Tuning a minibinder against a bacterial thioredoxin-dependent peroxiredoxin

Target sequence: MTRLENGQIFPSLQLPLVGGGTLSVPEDLEGSYGVVLVYRGAWCPFCNAQLAAFGRATDSLEGAGIRVVALSADDEQAGRELIDKRHLSFPVAHSADVEKVAGALGAYVNDEPAYLQSTGFVLGPDGAVVTAVYSSGAIGRLMPEDVVGLVTHLKQG

Starting binder, 81 residues: HNNSDFYFRFPPGDNVIKILERIIFSFDEEIAEQILEIKDELDKLPESERSGVRIKLKNVSDESKETFKKRYEEVKKELGL

The predicted pose of the binder on its target:
């Protein structure tokens, strides 16, 4: 598996959404800057803190023209509870195949129990990777202030 | 194991939720879960009732108490508070 490089087009992924339907990345984000958040699971307090921060930042993310999606290997019920608890307004995909997604994105994994380690991408409007954050453990992830700052600077030229 | 309760008082004017969102990542999962729970309780309050907050963390090592104090000062500086 190979990590994604800046400038590389994000690979096509389809995952079921909490609440029904399918998340299609990068297609659903094209036309705007996008953030793809791969999180460990609803059990992880660090993921809860990150996702809650993104949920709280909805106005600044929208003001900067940034769309957010999140995904994990959690089942739909865990994803629904996370959305409700953290007041998330962005799409959350569930039931990611850990090996398939890690193979596509180069994400680190935990083997037992199987889950994806925290991984984040900022994508340009064309679906190209602007920055990628890979963690081999519990710590190290995108935060909304950094994403808004980055995108704002890129838009200024 | 010589862990004990840790008490901390945020001065008025602190953005406690934003500070907690940042410092949570410096701790193990047990302490991080407690910090998240405190943040959740504060989120239920109107912003006007989030001033002068006092918190309690249970079963905290001396090292983790010092980490909290250090990270608090660092995060305030980073956030411009």
């Amino acid at each position: 598996m190979t990590r994604l490089e800046n400038g590389q087009i994000f690979p096509s992924l389809q995952l079921p959404l909490v609440g029904g339907g399918t998340l299609s990345v990068p297609e659903d984000l094209e036309g705007s800057y996008g953030v793809v958040l791969v999180y460990r699971g609803a059990w992880c307090p660090f993921c809860n803190a990150q996702l809650a921060a993104f949920g709280r930042a909805t106005d600044s993310l929208e003001g900067a023209g940034i769309r957010v999606v999140a995904l994990s290997a959690d089942d739909e019920q865990a994803g629904r509870e996370l959305i409700d608890k953290r007041h998330l307004s962005f799409p959350v995909a569930h039931s990611a195949d850990v090996e398939k997604v890690a193979g596509a994105l180069g994400a680190y994994v935990n083997d037992e129990p199987a889950y994806l380690q925290s991984t984040g991408f900022v994508l340009g409007p064309d679906g190209a990777v602007v920055t990628a954050v890979y963690s081999s453990g519990a710590i190290g992830r995108l935060m909304p202030e950094d994403v808004v700052g980055l995108v704002t600077h890129l838009k200024q030229g | 194991h010589n862990n004990s309760d840790f008490y901390f008082r945020f001065p008025p004017g602190d953005n406690v939720i934003k500070i907690l969102e940042r410092i949570i990542f410096s701790f193990d999962e047990e302490i991080a879960e407690q910090i998240l729970e405190i943040k959740d309780e504060l989120d239920k309050l109107p912003e006007s009732e989030r001033s002068g907050v006092r918190i309690k963390l249970k079963n905290v090592s001396d090292e983790s108490k010092e980490t909290f104090k250090k990270r608090y000062e660092e995060v305030k500086k980073e956030l411009g508070l």

The site on the peroxiredoxin centers on a helical stretch carrying P45, F46, A49 and A53, a largely nonpolar surface that continues onto the loop residue M143. Around it lie the target's charged R56, R86, R141 and E145. The binder covers this area with two helices. Helix 1 brings E21, I24 and F25, while helix 2 lays E29, A32, E33 and L36 around the target's P45 and sets D40 and D43 opposite target arginines.

All structures and binding changes here come from a computer model judging predicted interfaces, and none is measured. Every substitution is in the binder, and each candidate is built on and compared with the best design so far.

The first candidate is I24M+D28L+D43Q. I24 rests on the target's A49, D28 in the loop between the helices grazes target F46, and D43 forms a salt bridge with target R56. The combination is predicted to be very harmful, and the model cannot place the binder with confidence. Glutamine removes a charge that complements R56, and methionine is more flexible than isoleucine. Either could matter, as could the loop change, but their effects cannot be separated.

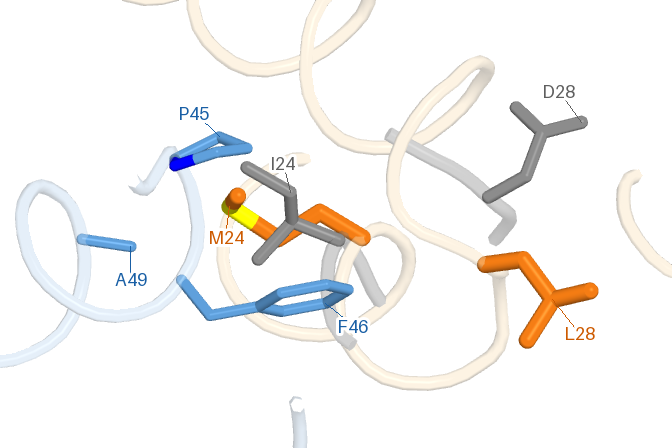
I24M and D28L near target P45, F46 and A49, with old side chains in gray, new ones in orange and target residues in blue. In every panel, a dashed line is a polar contact in that particular model; some don't hold up in repeat predictions, and the text doesn't count them.

Next is I17V+K18Y+F27Y, at the margins of the interface. I17 brushes target R56, K18 brushes target E145, and F27 in the loop has only a glancing contact with target F46. These are predicted to be helpful, and all three carry forward. V17 and Y27 remain marginal, while Y18 makes a hydrogen bond to E145. A tyrosine hydroxyl suits a carboxylate partner, so that bond is a plausible source of the gain, although Y18 is not tested alone.

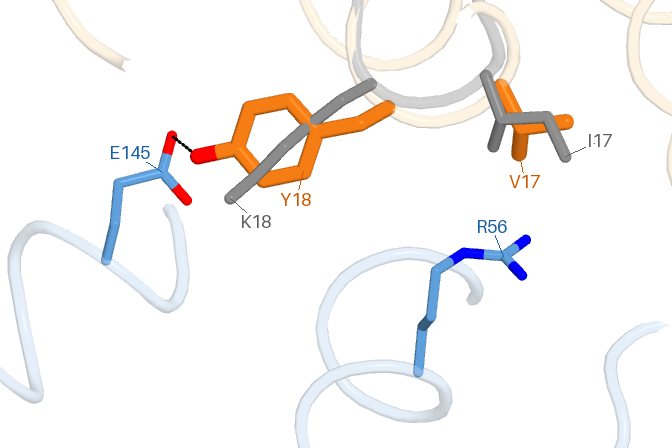
K18Y and I17V with target R56 and E145.

F25L+E33Q+D40T involves both helices. F25 sits among the target's F46, Q50, I139, R141 and M143, E33 lies against target P45, and D40 pairs with target R86. The change is predicted to be strongly harmful, with no reliable bound arrangement. It shrinks a well-surrounded hydrophobic side chain and removes negative charge from a helix facing arginines, and the costs may add up.

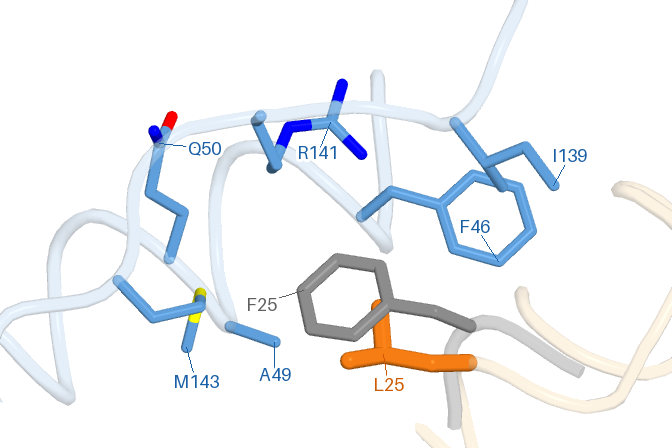
F25L among target F46, A49, Q50, I139, R141 and M143.

In V17D+E21L+D28V, the old V17 and D28 are at the fringe, by target R56 and F46 respectively, while E21 leans on target A53 and forms a salt bridge with R56. This set, too, is predicted to be very harmful, and the docking becomes uncertain. Leucine cannot keep the salt bridge, and an aspartate a helical turn away apparently does not rescue this combination.

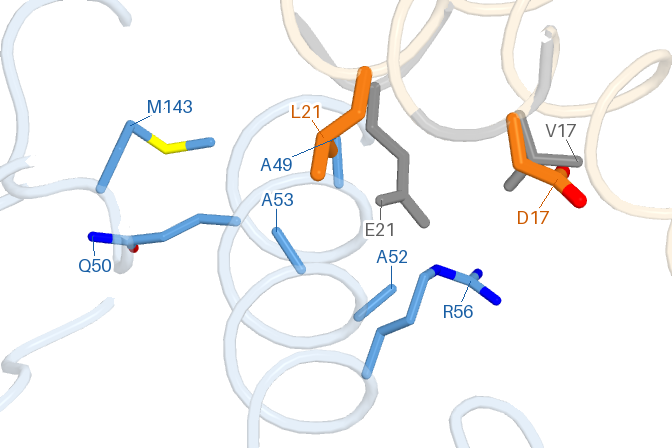
E21L and V17D, laid onto the earlier design's pose, with target A49, Q50, A52, A53, R56 and M143.

F25Y alone adds a hydroxyl to the ring that contacts target F46, Q50, I139, R141 and M143. Small as the substitution is, it is predicted to be highly harmful, leaving no trustworthy model of the complex. The likely reason is that a snug, largely nonpolar setting has little room for a longer ring with a polar tip.

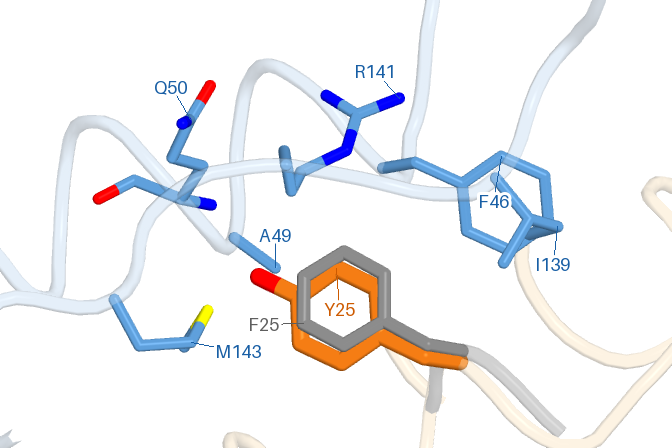
F25Y with target F46, A49, Q50, I139, R141 and M143.

Then comes R22H+F25W+D28E. R22 lies along target M143 and forms a salt bridge with target E145, F25 occupies its pocket between target F46 and M143, and D28 just reaches F46. The model predicts a very harmful effect and finds no convincing placement. Tryptophan may be too bulky for the pocket, and histidine, short and mostly neutral, is a poor stand-in for arginine opposite E145. Neither explanation is isolated here.

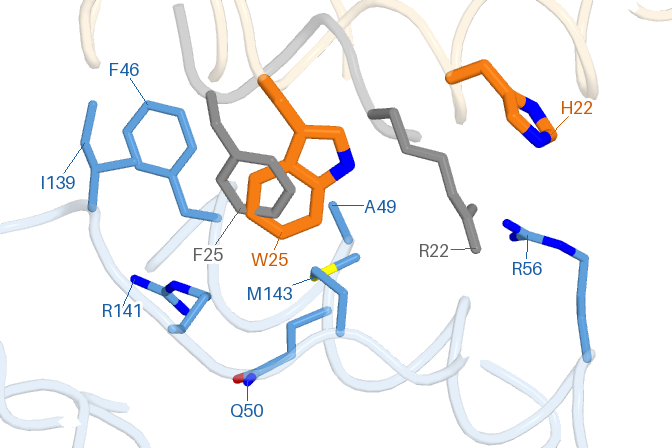
F25W and R22H with target F46, A49, Q50, R56, I139, R141 and M143.

E33F puts an aromatic ring on helix 2, where the glutamate lies against target P45. It is predicted to be severely harmful, and the binder no longer has a well-defined position. Aromatic rings often stack well on proline, so the contacts do not explain this. Perhaps the position needs a slimmer side chain that can touch P45 while keeping a polar end in water.

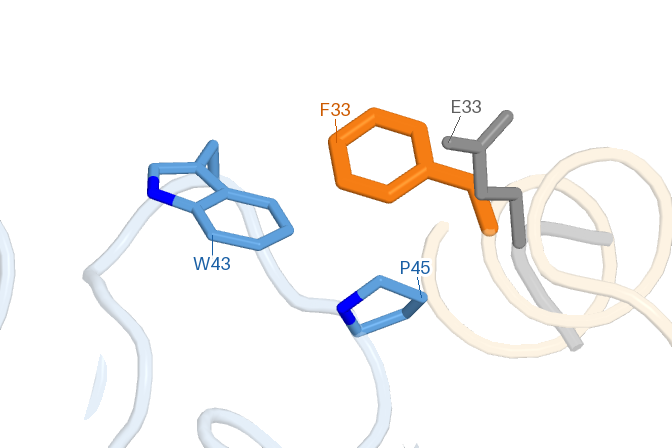
E33F beside target W43 and P45.

Y27Q replaces the loop tyrosine, which only skims target F46. This one is predicted to be helpful, and Q27 joins the best design so far. Glutamine skims F46 just as tyrosine does, so no new contact accounts for the gain. A polar residue may simply suit this loop better than a large ring with little to rest against.

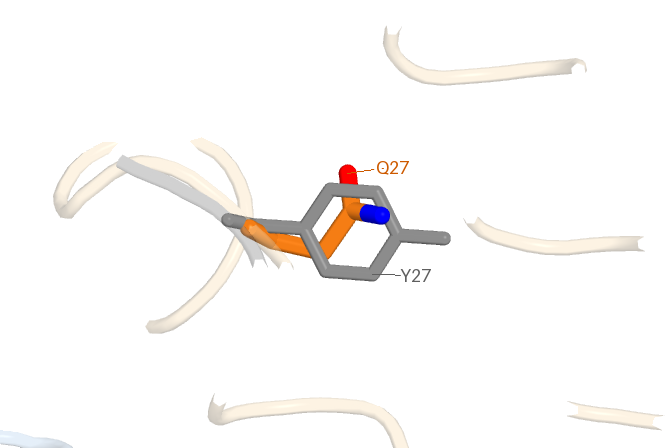
Y27Q, with no target residue close enough to be drawn.

F25Y returns, now with Q27 in place and the phenylalanine contacting target F46, A49, Q50, I139, R141 and M143. Again it is predicted to be very harmful. This time there is a bound model to inspect: Y25 makes hydrogen bonds to the backbone of target F46 and Q50, but no longer rests against Q50 or I139, and the binder's E29 shifts from target P45 to F46. The new bonds apparently do not repay the disturbed fit and the cost of taking a hydroxyl out of water.

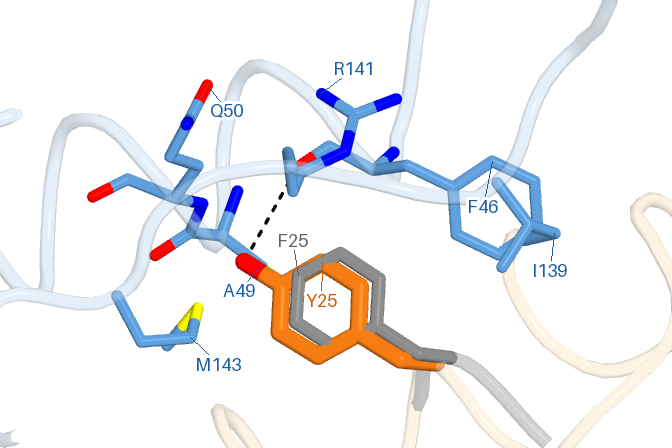
F25Y surrounded by target F46, A49, Q50, I139, R141 and M143.

The next candidate is Y18K+F25M+E29L. In the current model Y18 only grazes target E145, F25 fills its usual pocket, and E29 touches target P45. Together the substitutions are predicted to be strongly harmful, and no dependable complex emerges. Methionine is hydrophobic but lacks the flat face of a ring, which could explain the loss, though the other substitutions may contribute.

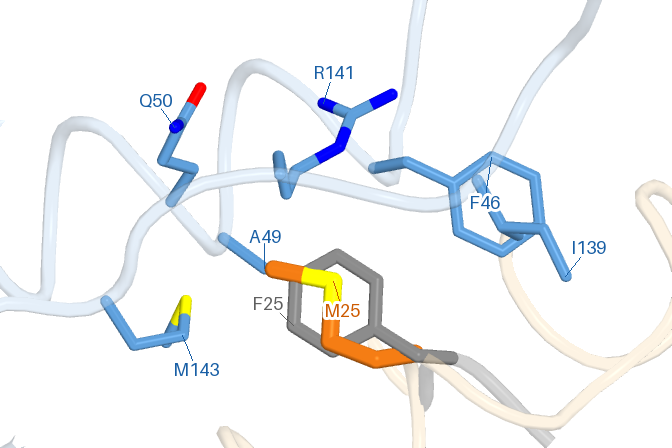
F25M with target F46, A49, Q50, I139, R141 and M143.

F25Y+K44A couples the same pocket substitution, between target F46 and M143, with a change at a helix 2 lysine that has no lasting contact with the target. The pair is predicted to be very harmful, with the binding mode left unresolved. Tyrosine alone already carries a large penalty, so this says little about K44A except that it offers no rescue.

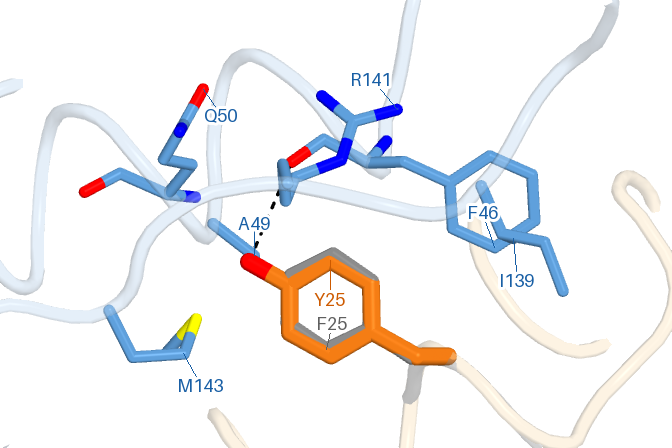
F25Y amid target F46, A49, Q50, I139, R141 and M143.

F25L by itself puts a smaller aliphatic side chain where the ring meets target F46, A49, Q50, I139, R141 and M143. It is predicted to be harmful, though less so than tyrosine. L25 keeps F46 and M143 but loses A49, Q50, I139 and R141. Leucine seems to have suitable chemistry without enough reach. Taken with the tyrosine results, this suggests that the pocket selects for both shape and a nonpolar tip.

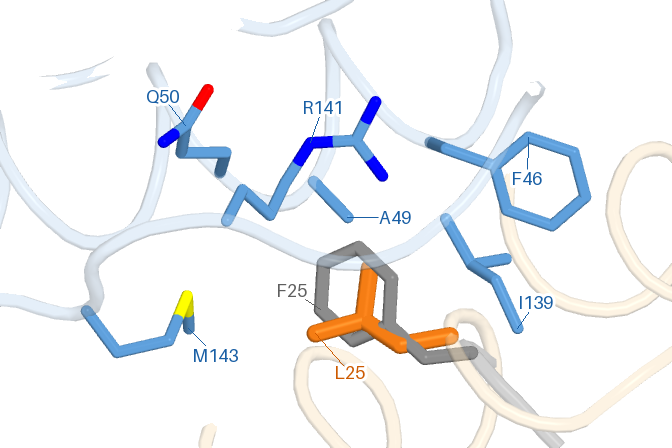
F25L with target F46, A49, Q50, I139, R141 and M143.

Y18R+E21G alters helix 1, where Y18 brushes target E145 and E21 contacts target A53 and pairs with R56. A very harmful effect is predicted. Neither new residue holds a steady contact with the target, so the arginine does not form the salt bridge with E145 that its charge might suggest. The binder's K39 also moves away from the like-charged target R86, without saving the result. Glycine gives up the R56 salt bridge and tends to destabilize helices, making it the likelier cause.

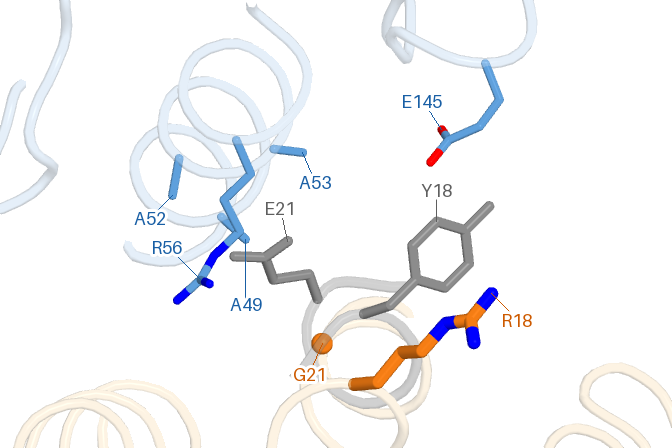
E21G and Y18R with target A49, A52, A53, R56 and E145.

V17T+Y18A+E21T changes the same stretch, with its light contacts from V17 to target R56 and Y18 to target E145, and E21's contacts with A53 and R56. This is predicted to be highly harmful, and the model cannot settle on a placement. Threonine is too short and uncharged to replace the glutamate, and it is a mediocre helix former. Losing the tyrosine may add to the cost.

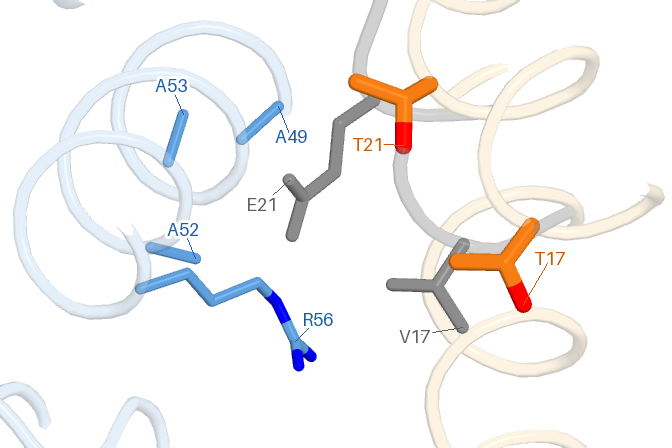
E21T and V17T with target A49, A52, A53 and R56.

P11K+V17I changes a loop proline with no steady target contact and restores the original isoleucine where valine just reaches target R56. The pair is predicted to be helpful and becomes the best design so far. I17 now rests against R56, K11 stays clear of the target, and the binder's L36 loses its contact with target R86. The extra carbon of isoleucine may fit better along the arginine side chain. However, I17 only brushes R56 in the starting design, and an indirect effect of K11 cannot be excluded.

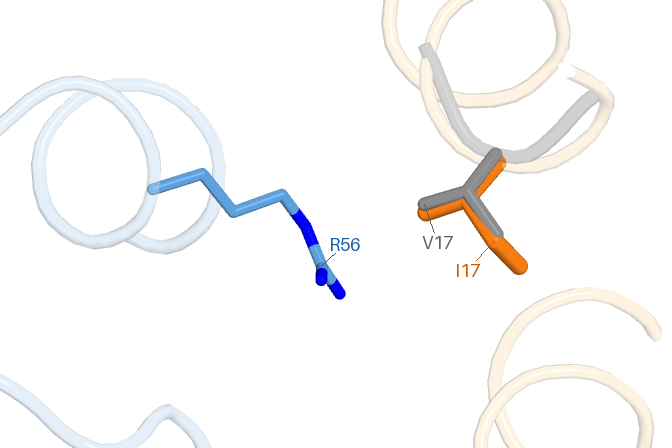
V17I beside target R56.

E21Q+I24M+F25V follows. E21 now lies against target A52 and R56 and keeps its salt bridge, I24 covers target P45, F46 and A49, and F25 contacts target F46, A49, Q50, R141 and M143. The trio is predicted to be severely harmful, with no credible docked structure. Glutamine drops the charge, methionine changes the shape over P45, and valine is smaller even than the leucine that seems to underfill the pocket.

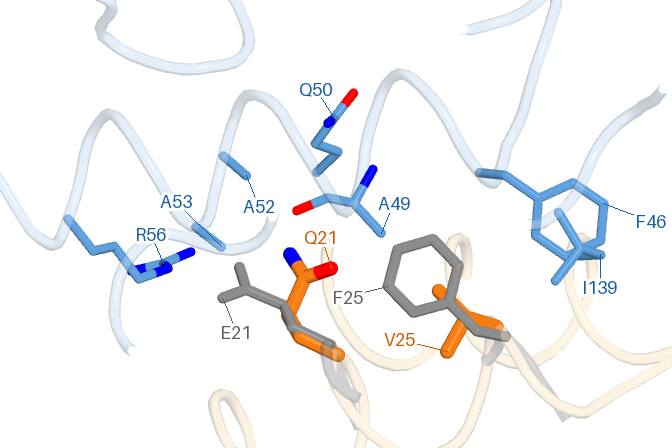
F25V and E21Q, laid onto the earlier design's pose, with target F46, A49, Q50, A52, A53, R56 and I139.

E21F changes only the glutamate that touches target A52 and pairs with R56. It is predicted to be very harmful, and the binder's position becomes uncertain. An aromatic ring can in principle stack against arginine, but here it apparently cannot stand in for the charge pair.

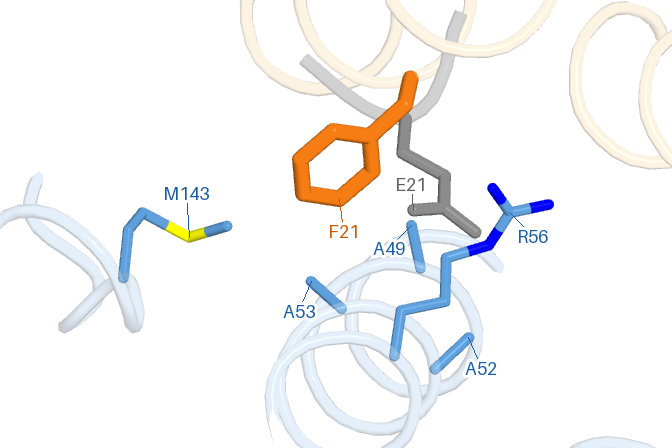
E21F with target A49, A52, A53, R56 and M143.

E21W places a larger ring at that same contact with target A52 and R56. It is likewise predicted to be strongly harmful. W21 spreads over target N48, A49, A52, R56 and R86, yet the salt bridge is gone and the rest of helix 1 suffers: I17 leaves target R56, R22 loses its salt bridge with target E145, and F25 loses target R141. The bulky ring probably nudges the helix out of position, so a broader contact at one residue comes with a poorer interface overall.

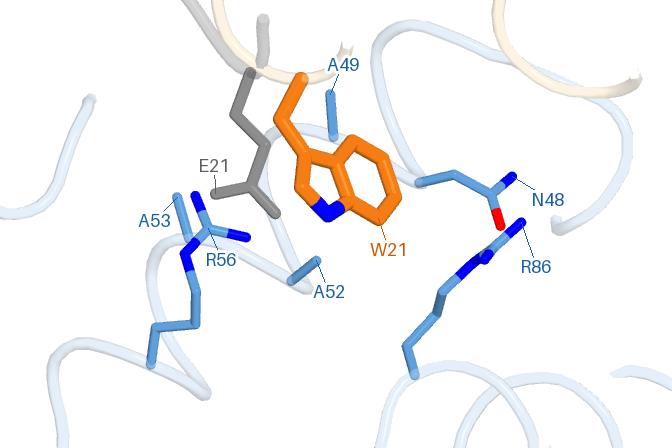
E21W with target N48, A49, A52, A53, R56 and R86.

The best design overall is the one produced by P11K+V17I. It differs from the start by P11K+K18Y+F27Q, with position 17 back at isoleucine. Its modelled interface is confident, and it is predicted to bind far better than the starting design.

Final sequence: HNNSDFYFRFKPGDNVIYILERIIFSQDEEIAEQILEIKDELDKLPESERSGVRIKLKNVSDESKETFKKRYEEVKKELGL

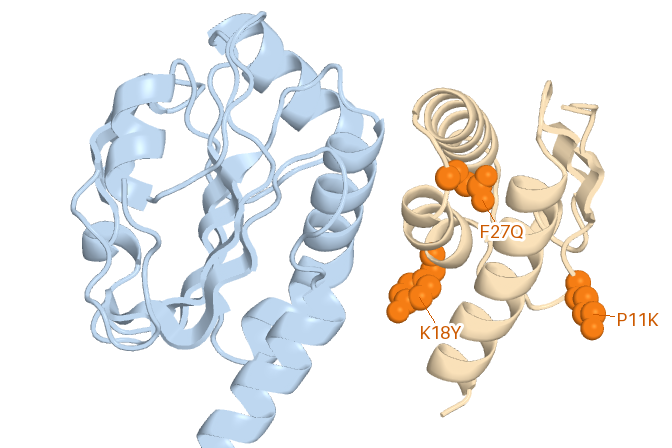
The whole final complex, with the target in pale blue, the binder in pale orange and the side chains that differ from the start as orange spheres.

For this target, the predictions favor a phenylalanine at binder position 25, fitted among target F46, A49, Q50, R141 and M143, and a glutamate at position 21 paired with target R56. Single substitutions support both. Avoid a smaller side chain or a polar tip at 25, and avoid aromatic rings at 21, where every uncharged replacement appears only in candidates with much weaker predicted binding.

Around these, the favored design keeps nonpolar I24, A32 and L36 against the target's P45 region, with E29 and E33 alongside, and phenylalanine at 33 is disfavored. It also retains the salt bridges from R22 to target E145, D40 to target R86 and D43 to target R56, though these are changed only in combinations and their individual worth is unknown. The predicted gains come from the periphery: polar glutamine rather than tyrosine at 27 and, with less certain individual credit, tyrosine at 18, isoleucine at 17 and lysine at 11.